Interviewer: What surface does this minibinder cover on its target, an ABC transporter domain-containing protein from Robbsia andropogonis?

Target: MTALVETRDLALRLRDYPALHAGDVVQRTDRLALAIHAGDHIALQGPSGTGKSVLLRTLALLDAPVNGSVFYRGHPIAAAAVPRYRRAVAYLPQRPTLSGETVRDALQWPYTFAAHRDHRYDEAAALALTAQAGKPEAFLDNPTATLSGGESQVAALIRAVLLDPDVLLLDEPTAALDPESASVVEALVAQWANGQGPASVTSPAHTAGTRATPARLPRAYVWISHDPAQAARVGTMRWHLVSS

Starting binder: GKSQAEIQKEFIKKVLKNPKNKKFIIESAKEAGFSKELIKKLLKKIEEKDIDKLFKEFLKDKKNSKAFKRFILELKYPPLDEDFDELFKELKK

Computed backbone of the complex, before any changes:
């Protein structure tokens, strides 16, 4: 089975080069050979400053590696293909920004780009995800400028799930949430990744233009968490950065 | 180390400098609402190979700066996390 994302000799841009334990495989962060397959639920842990965010940003092609390459579905990623790659492999920062006057505007904004021309914003799916996240419908009308950190995390996550990428790279996505809200978000992401979210999340508009087609591959994610209990809940696989 | 804005600036410069990307650049400019005249100006400036000067001219041109910002975003498809104000400040340097 071809990986969704694969690296070859990938050297992260770090001051120190900790080891990465990917299950039983120990790798050097200056020559990573990683693979993310459909259905992978990966928890990424390690001490602060060991390069967790740099790893995710490098996989998303937001940070340049020192050396090495990232591959998408077995293919190298040319500059012209980067928008389609970032549509498919999306990074969600701990402190997201939201473009637009309202939450609804922020959810709609990605659909104005050429990378999403074959997608349509689905209001029913947005409302279903909002309800699933424990927010009232009115949340979509809230001004983005007045959102709390937790509200911003929820809105950005709804935006990301609505876009339905192949891989989500999640940088402490519940850090600003209380435990109950974090549990709701964990369930939302798990359901999305397993293809079991609200009926409109798996909209045919998200798959290659036709939908009586073969089943879409399960989605994958890498979830940075500093909480071992959360990591155990969200990940069936573990990546761990070890101080050098 | 380089800031995230500096890293993205270098990426955009590499995209614009590579002749293989010409079709992609034209398509991105059309999506951003460039007129045929503005696309010709853009391509001429790219051929002059001073991309930093290109950034300054288009971003400081009040008539066209909004379209140019959108063009930059079409080239890279914005990540959900990026602070675009800092990127555009960096491009203006």
């Amino acid at each position: 089975m071809t990986a969704l994302v694969e690296t070859r000799d990938l050297a992260l841009r770090l001051r120190d080069y900790p080891a990465l334990h990917a299950g039983d495989v120990v790798q050097r962060t200056d020559r990573l050979a990683l693979a993310i397959h459909a259905g992978d639920h990966i928890a990424l842990q390690g001490p602060s400053g060991t390069g967790k965010s740099v790893l995710l940003r490098t996989l998303a092609l937001l940070d340049a590696p020192v050396n090495g390459s990232v591959f998408y579905r077995g293919h190298p990623i040319a500059a012209a293909a980067v928008p389609r790659y970032r549509r498919a492999v999306a990074y969600l920062p701990q402190r997201p920004t939201l473009s637009g006057e309202t939450v609804r505007d922020a959810l709609q904004w990605p659909y104005t780009f050429a990378a999403h021309r074959d997608h349509r914003y689905d209001e029913a799916a947005a409302l279903a995800l909002t309800a699933q996240a424990g927010k009232p419908e009115a949340f979509l009308d809230n001004p983005t400028a007045t959102l709390s950190g937790g509200e911003s995390q929820v809105a950005a996550l709804i935006r990301a799930v609505l876009l339905d990428p192949d891989v989500l790279l999640l940088d402490e996505p519940t850090a600003a949430l209380d435990p109950e809200s974090a549990s709701v978000v964990e369930a939302l992401v798990a359901q999305w990744a397993n293809g079991q979210g609200p009926a409109s999340v798996t909209s045919p508009a998200h798959t290659a233009g036709t939908r009586a087609t073969p089943a879409r591959l399960p989605r994958a994610y890498v979830w940075i968490s500093h909480d071992p209990a959360q990591a155990a809940r969200v990940g069936t696989m573990r990546w761990h950065l070890v101080s050098s | 180390g380089k800031s995230q804005a500096e890293i993205q600036k270098e990426f955009i410069k590499k995209v614009l400098k590579n002749p293989k990307n010409k079709k992609f650049i034209i398509e991105s400019a059309k999506e951003a609402g460039f007129s045929k005249e503005l696309i010709k100006k853009l391509l001429k400036k790219i051929e002059e190979k001073d991309i930093d000067k290109l950034f300054k001219e288009f971003l400081k041109d009040k008539k066209n700066s909004k379209a140019f910002k959108r063009f930059i975003l079409e080239l890279k498809y914005p990540p959900l996390d990026e602070d675009f104000d800092e990127l555009f400040k960096e491009l203006k340097k």

Designer: It covers helices and loops where the target's hydrophobic L62, P83, W109 and F113 lie among arginines, including R57, R86 and R159. Every structure and binding outcome here is computed rather than measured.

Interviewer: Call the best design so far the template. What does the binder substitution K76->I do to binding?

Designer: It strengthens predicted binding, and this mutant becomes the template. Position 76, in helix 5, keeps its backbone hydrogen bond to target R86, while removing the lysine probably relieves repulsion from that arginine.

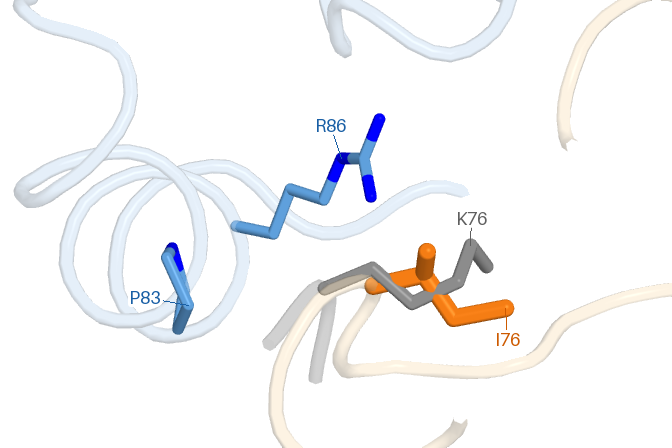
K76->I beside target P83 and R86, with the old side chain gray, the new one orange and target residues blue. These views use one predicted model apiece and draw its polar contacts as dashes; the text counts only contacts that most of the models share.

Interviewer: Would the L75->Q mutant outcompete the template?

Designer: No, it is predicted to lose badly. L75, in helix 5, only grazes target P83, and the mutant cannot be placed reliably, so contacts don't explain the loss.

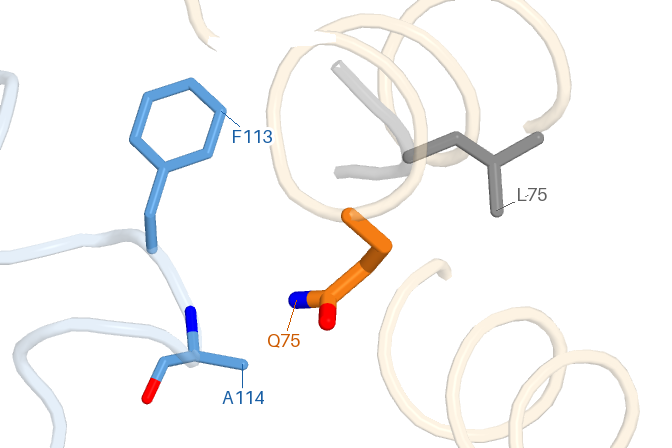
L75->Q, overlaid on the template's pose, near target F113 and A114.

Interviewer: E74->K with F84->V: gain, loss, or wash?

Designer: A large predicted loss, with no dependable pose. In the template, E74 in helix 5 rests against target F113 and hydrogen-bonds to the A114 backbone, while F84 in helix 6 meets target W109. Either substitution could be responsible.

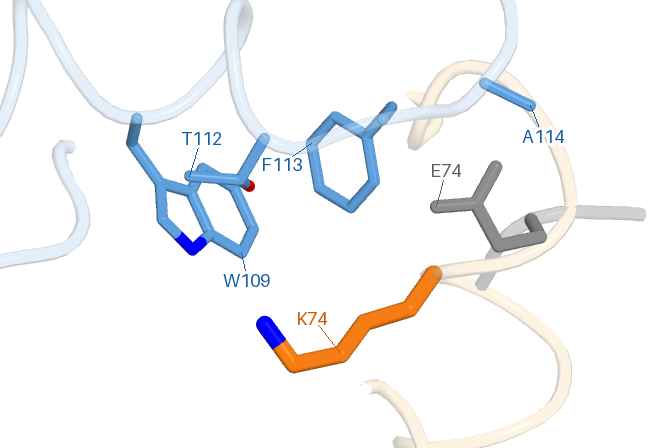
E74->K with target W109, T112, F113 and A114.

Interviewer: Would Q4->E with F24->K be worth keeping?

Designer: No, predicted binding declines. Position 4, in helix 1, loses its hydrogen bond to target D63. In helix 2, lysine scarcely reaches target A80 and P83, nonpolar residues that phenylalanine covers. Both losses may matter.

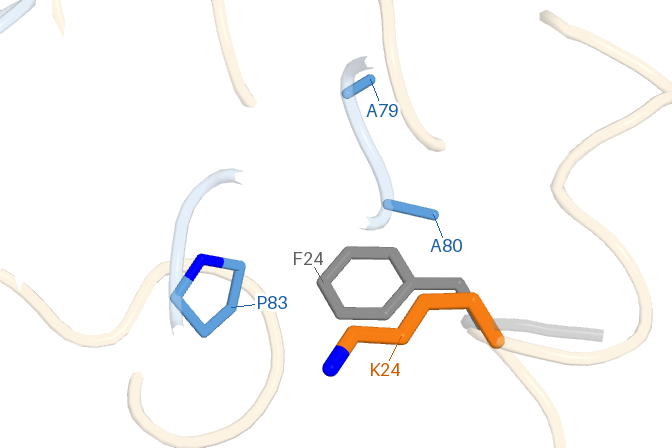
F24->K with target A79, A80 and P83.

Interviewer: Is F24->M deleterious?

Designer: Yes, it is predicted to be. Methionine keeps contact with target A80 but loses P83, suggesting that a flat aromatic ring fits better against that proline.

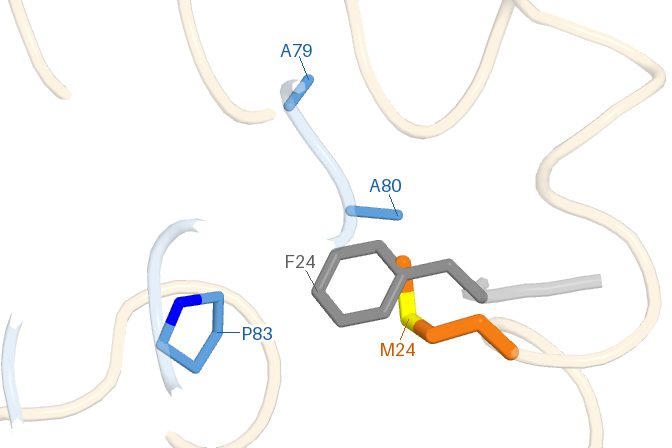
F24->M with target A79, A80 and P83.

Interviewer: Which binds more tightly, the template or a mutant with Q4->W and Y77->S?

Designer: Neither; their predicted binding looks equivalent, so the template stays. The binder's loop residue Y77 nestles among target R87, P110, F113, A115 and H116, hydrogen-bonding to the histidine, and serine gives up most of this. Meanwhile, W4 trades the bond to target D63 for packing against L62, and binder E82 gains a salt bridge to target R57, which may compensate.

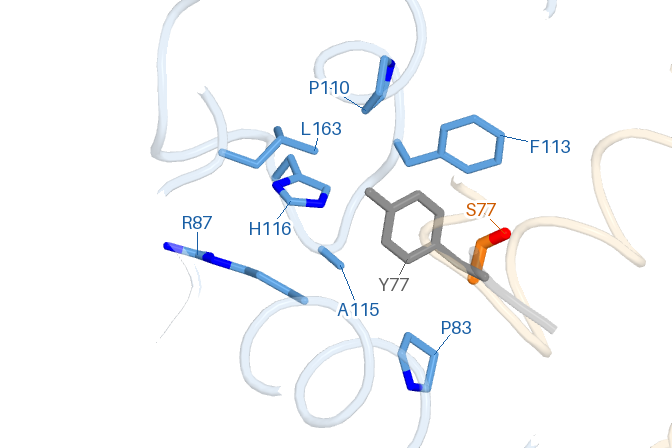
Y77->S with target P83, R87, F113, A115 and H116.

Interviewer: What does Y77->Q do to binding?

Designer: It weakens predicted binding. Glutamine still hydrogen-bonds to target H116 and meets P83, F113 and A115, but loses R87 and P110. The hydrogen bond apparently cannot make up for the ring's reach.

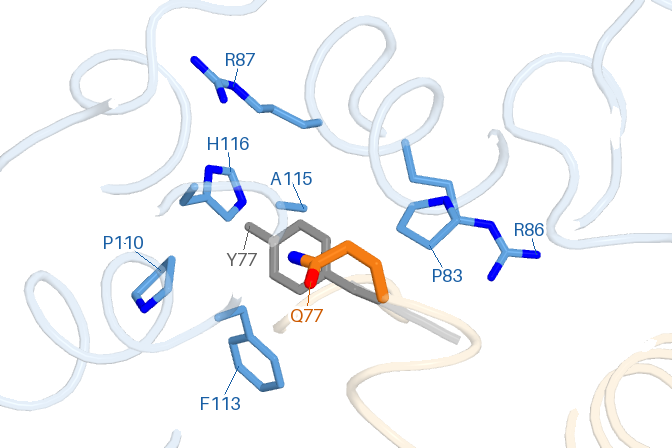
Y77->Q with target P83, R87, P110, F113 and H116.

Interviewer: Would Y77->V outcompete the template?

Designer: No, it is expected to lose. Valine contacts target P83 and F113 but gives up the H116 bond and the wider packing, so hydrophobicity alone seems insufficient.

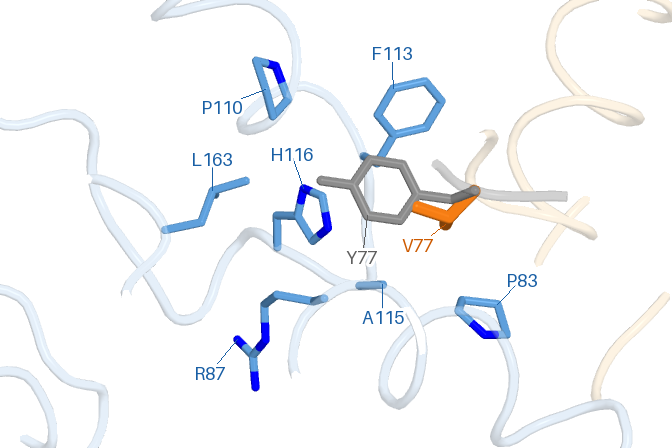
Y77->V with target P83, R87, P110, F113 and H116.

Interviewer: A quick check on I7->N with E74->F: gain, loss, or wash?

Designer: A large computed loss. The template's I7, in helix 1, lies against target D63, and its E74 engages target F113 and A114. The mutant's placement is uncertain, and the two effects cannot be separated.

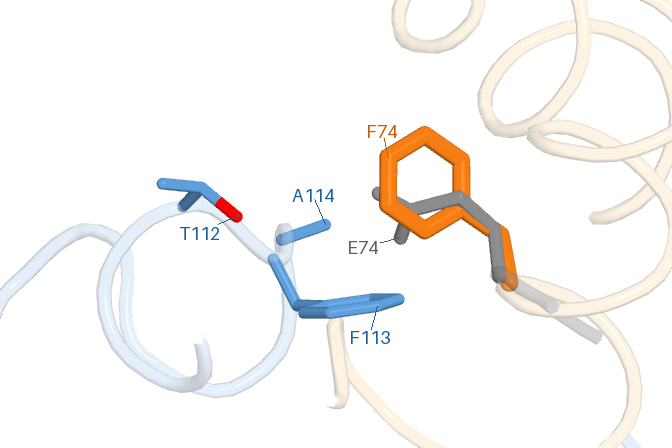
E74->F, overlaid on the template's pose, near target T112, F113 and A114.

Interviewer: If F84->L were adopted, would it be worth keeping?

Designer: Yes, predicted binding improves, making this the template. Leucine retains the contact with target W109. Nearby, binder P78 now meets target F113, L80 meets target W109, and E82 forms a salt bridge with target R57. The smaller side chain may let that loop settle closer.

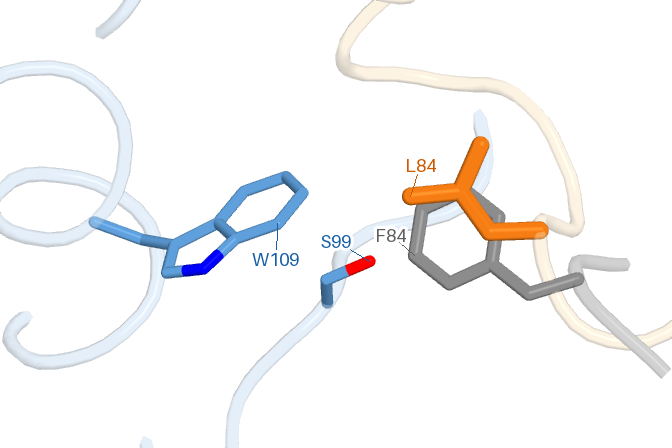
F84->L with target S99 and W109.

Interviewer: Is F11->Y with P79->S deleterious?

Designer: No, the pair is predicted to help, and both enter the template. Position 11, in helix 1, goes from packing against target V82 to just brushing A79, V82 and R86. Loop position 79 exchanges contact with target L62 for a hydrogen bond to the Y91 backbone, while binder L80 gains target F113 and D81 gains target L92. Neither substitution can take sole credit.

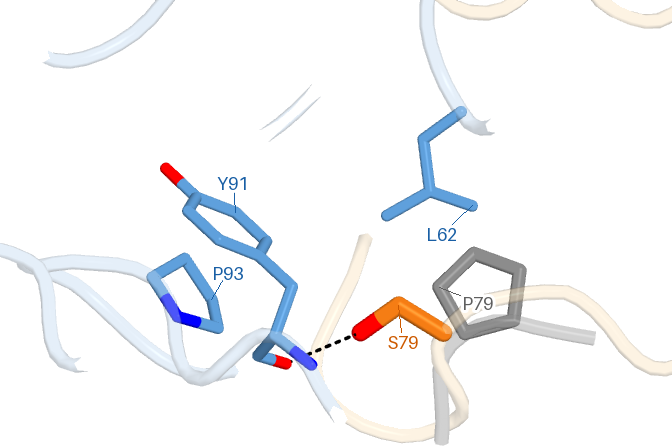
P79->S with target L62, Y91 and P93.

Interviewer: Compare N64->Y plus L80->Q with the template: which binds more tightly?

Designer: The template, by a wide predicted margin. Its loop residue N64 has no consistent target contact, whereas L80 lies against target W109, P110 and F113 and bonds through its backbone to R159. The mutant has no trustworthy pose to show what replaces these contacts.

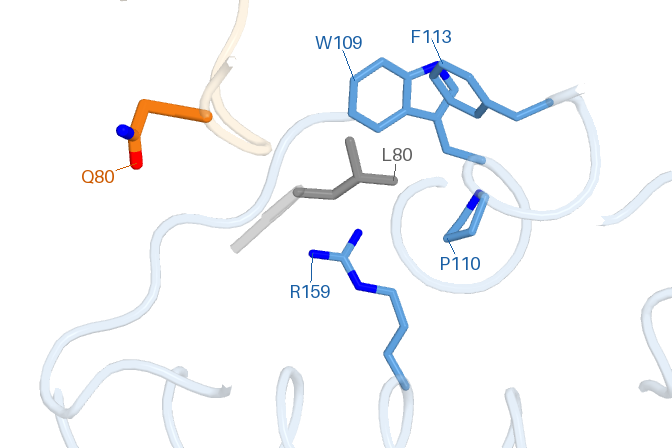
L80->Q, overlaid on the template's pose, near target W109, P110, F113 and R159.

Interviewer: What does E74->Y do to binding?

Designer: It greatly weakens predicted binding and leaves the pose unresolved. Glutamate's carboxylate is well suited to accepting a hydrogen bond from the target's A114 backbone, and a bulky tyrosine probably cannot reproduce that fit beside F113.

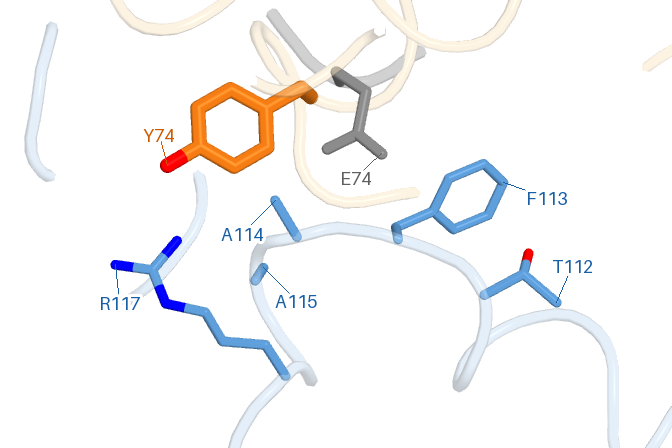
E74->Y with target T112, F113, A114 and R117.

Interviewer: Would I7->L with V15->W outcompete the template?

Designer: No, it is predicted to fall far behind. In helix 1, position 7 leaves target D63 and only skims R13. Position 15 keeps target A79, adding a bond to its backbone and contact with A80. However, binder F24 loses target A79, and L80 and D81 lose packing too. Tryptophan may crowd its neighbors, though leucine could also be responsible.

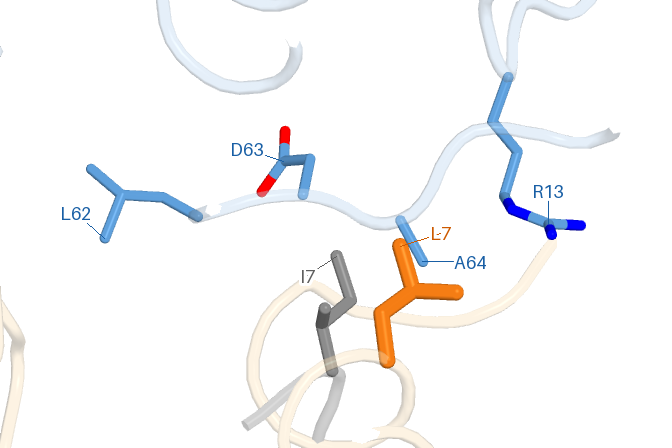
I7->L with target R13, L62, D63 and A64.

Interviewer: L80->Q alone: gain, loss, or wash?

Designer: A predicted wash, so leucine stays. Glutamine swaps the hydrophobic contacts for a bond to the target's A156 backbone and packing against R159. Binder P78 picks up target W109 and F113, while Q4, Q8 and S79 lose hydrogen bonds. The earlier loss therefore seems to stem from N64->Y or from that combination.

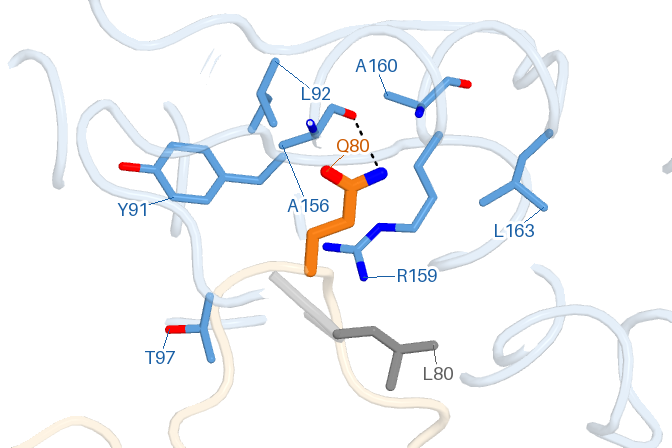
L80->Q with target A156, R159, A160 and L163.

Interviewer: Would D83->N be worth keeping?

Designer: Not especially; predicted binding barely changes, and the template stands. Either residue at this loop position only brushes target T97. Binder S79 again loses its bond to target Y91, suggesting that bond is dispensable.

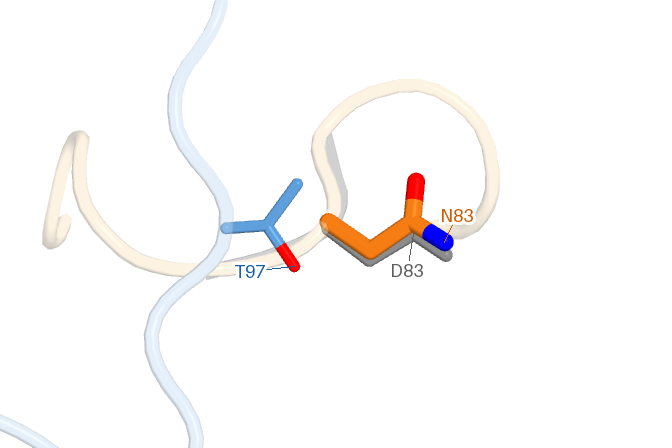
D83->N with target T97.

Interviewer: Is Y11->T with R70->F deleterious?

Designer: Yes, severely in the prediction, with no reliable placement. Y11 touches the target lightly, whereas R70, in helix 5, hydrogen-bonds to the side chain and backbone of target T112 and leans on F113. Phenylalanine cannot make those bonds, a plausible cause, although Y11->T may contribute.

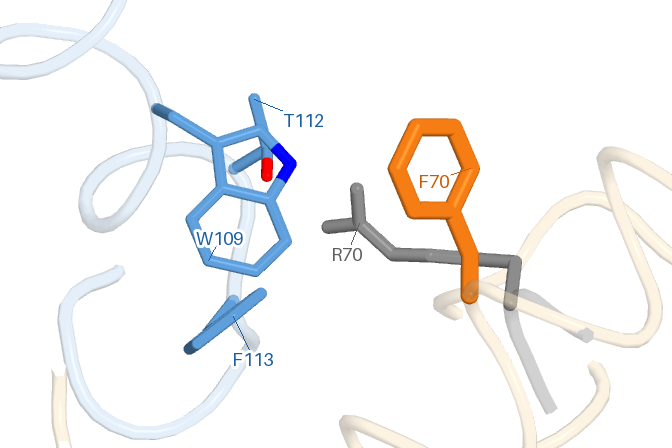
R70->F with target W109, T112 and F113.

Interviewer: Which binds more tightly, K92->A or the template?

Designer: Neither; they are modelled as equivalent, and lysine stays. Neither side chain at this helix 6 position makes lasting contact with the target.

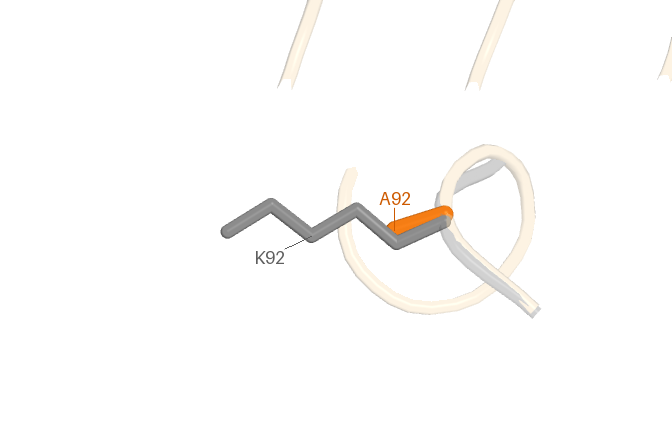
K92->A, with no target residue close enough to be drawn.

Interviewer: Which design is best overall?

Designer: The one carrying F11->Y, K76->I, P79->S and F84->L. It is predicted to bind far better than the starting binder, with a confidently modelled interface.

Its sequence: GKSQAEIQKEYIKKVLKNPKNKKFIIESAKEAGFSKELIKKLLKKIEEKDIDKLFKEFLKDKKNSKAFKRFILELIYPSLDEDLDELFKELKK

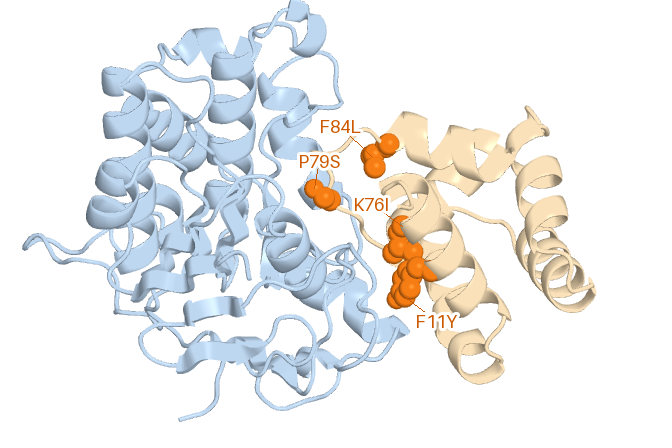
The final complex, with the target pale blue, the binder pale orange and the substituted side chains as orange spheres.

Interviewer: What does this target want from a binder?

Designer: The predictions favor a close fit around the target's stretch from W109 to H116. On the binder, that means glutamate at 74 and probably arginine at 70 for hydrogen bonds, tyrosine at 77 for broad packing, and leucine over phenylalanine at 84. They also favor an aromatic ring at 24 against target P83, uncharged isoleucine at 76 beside target R86, and tyrosine at 11 paired with serine at 79. Binder positions 80, 83 and 92 tolerate the single substitutions tried.

They disfavor lysine at 76, tyrosine at 74, methionine at 24, and glutamine or valine at 77, as well as I7->L combined with V15->W. Sparse target contact is no guarantee that a position is free to change: the predictions favor leaving the binder's L75, and possibly N64, as they are.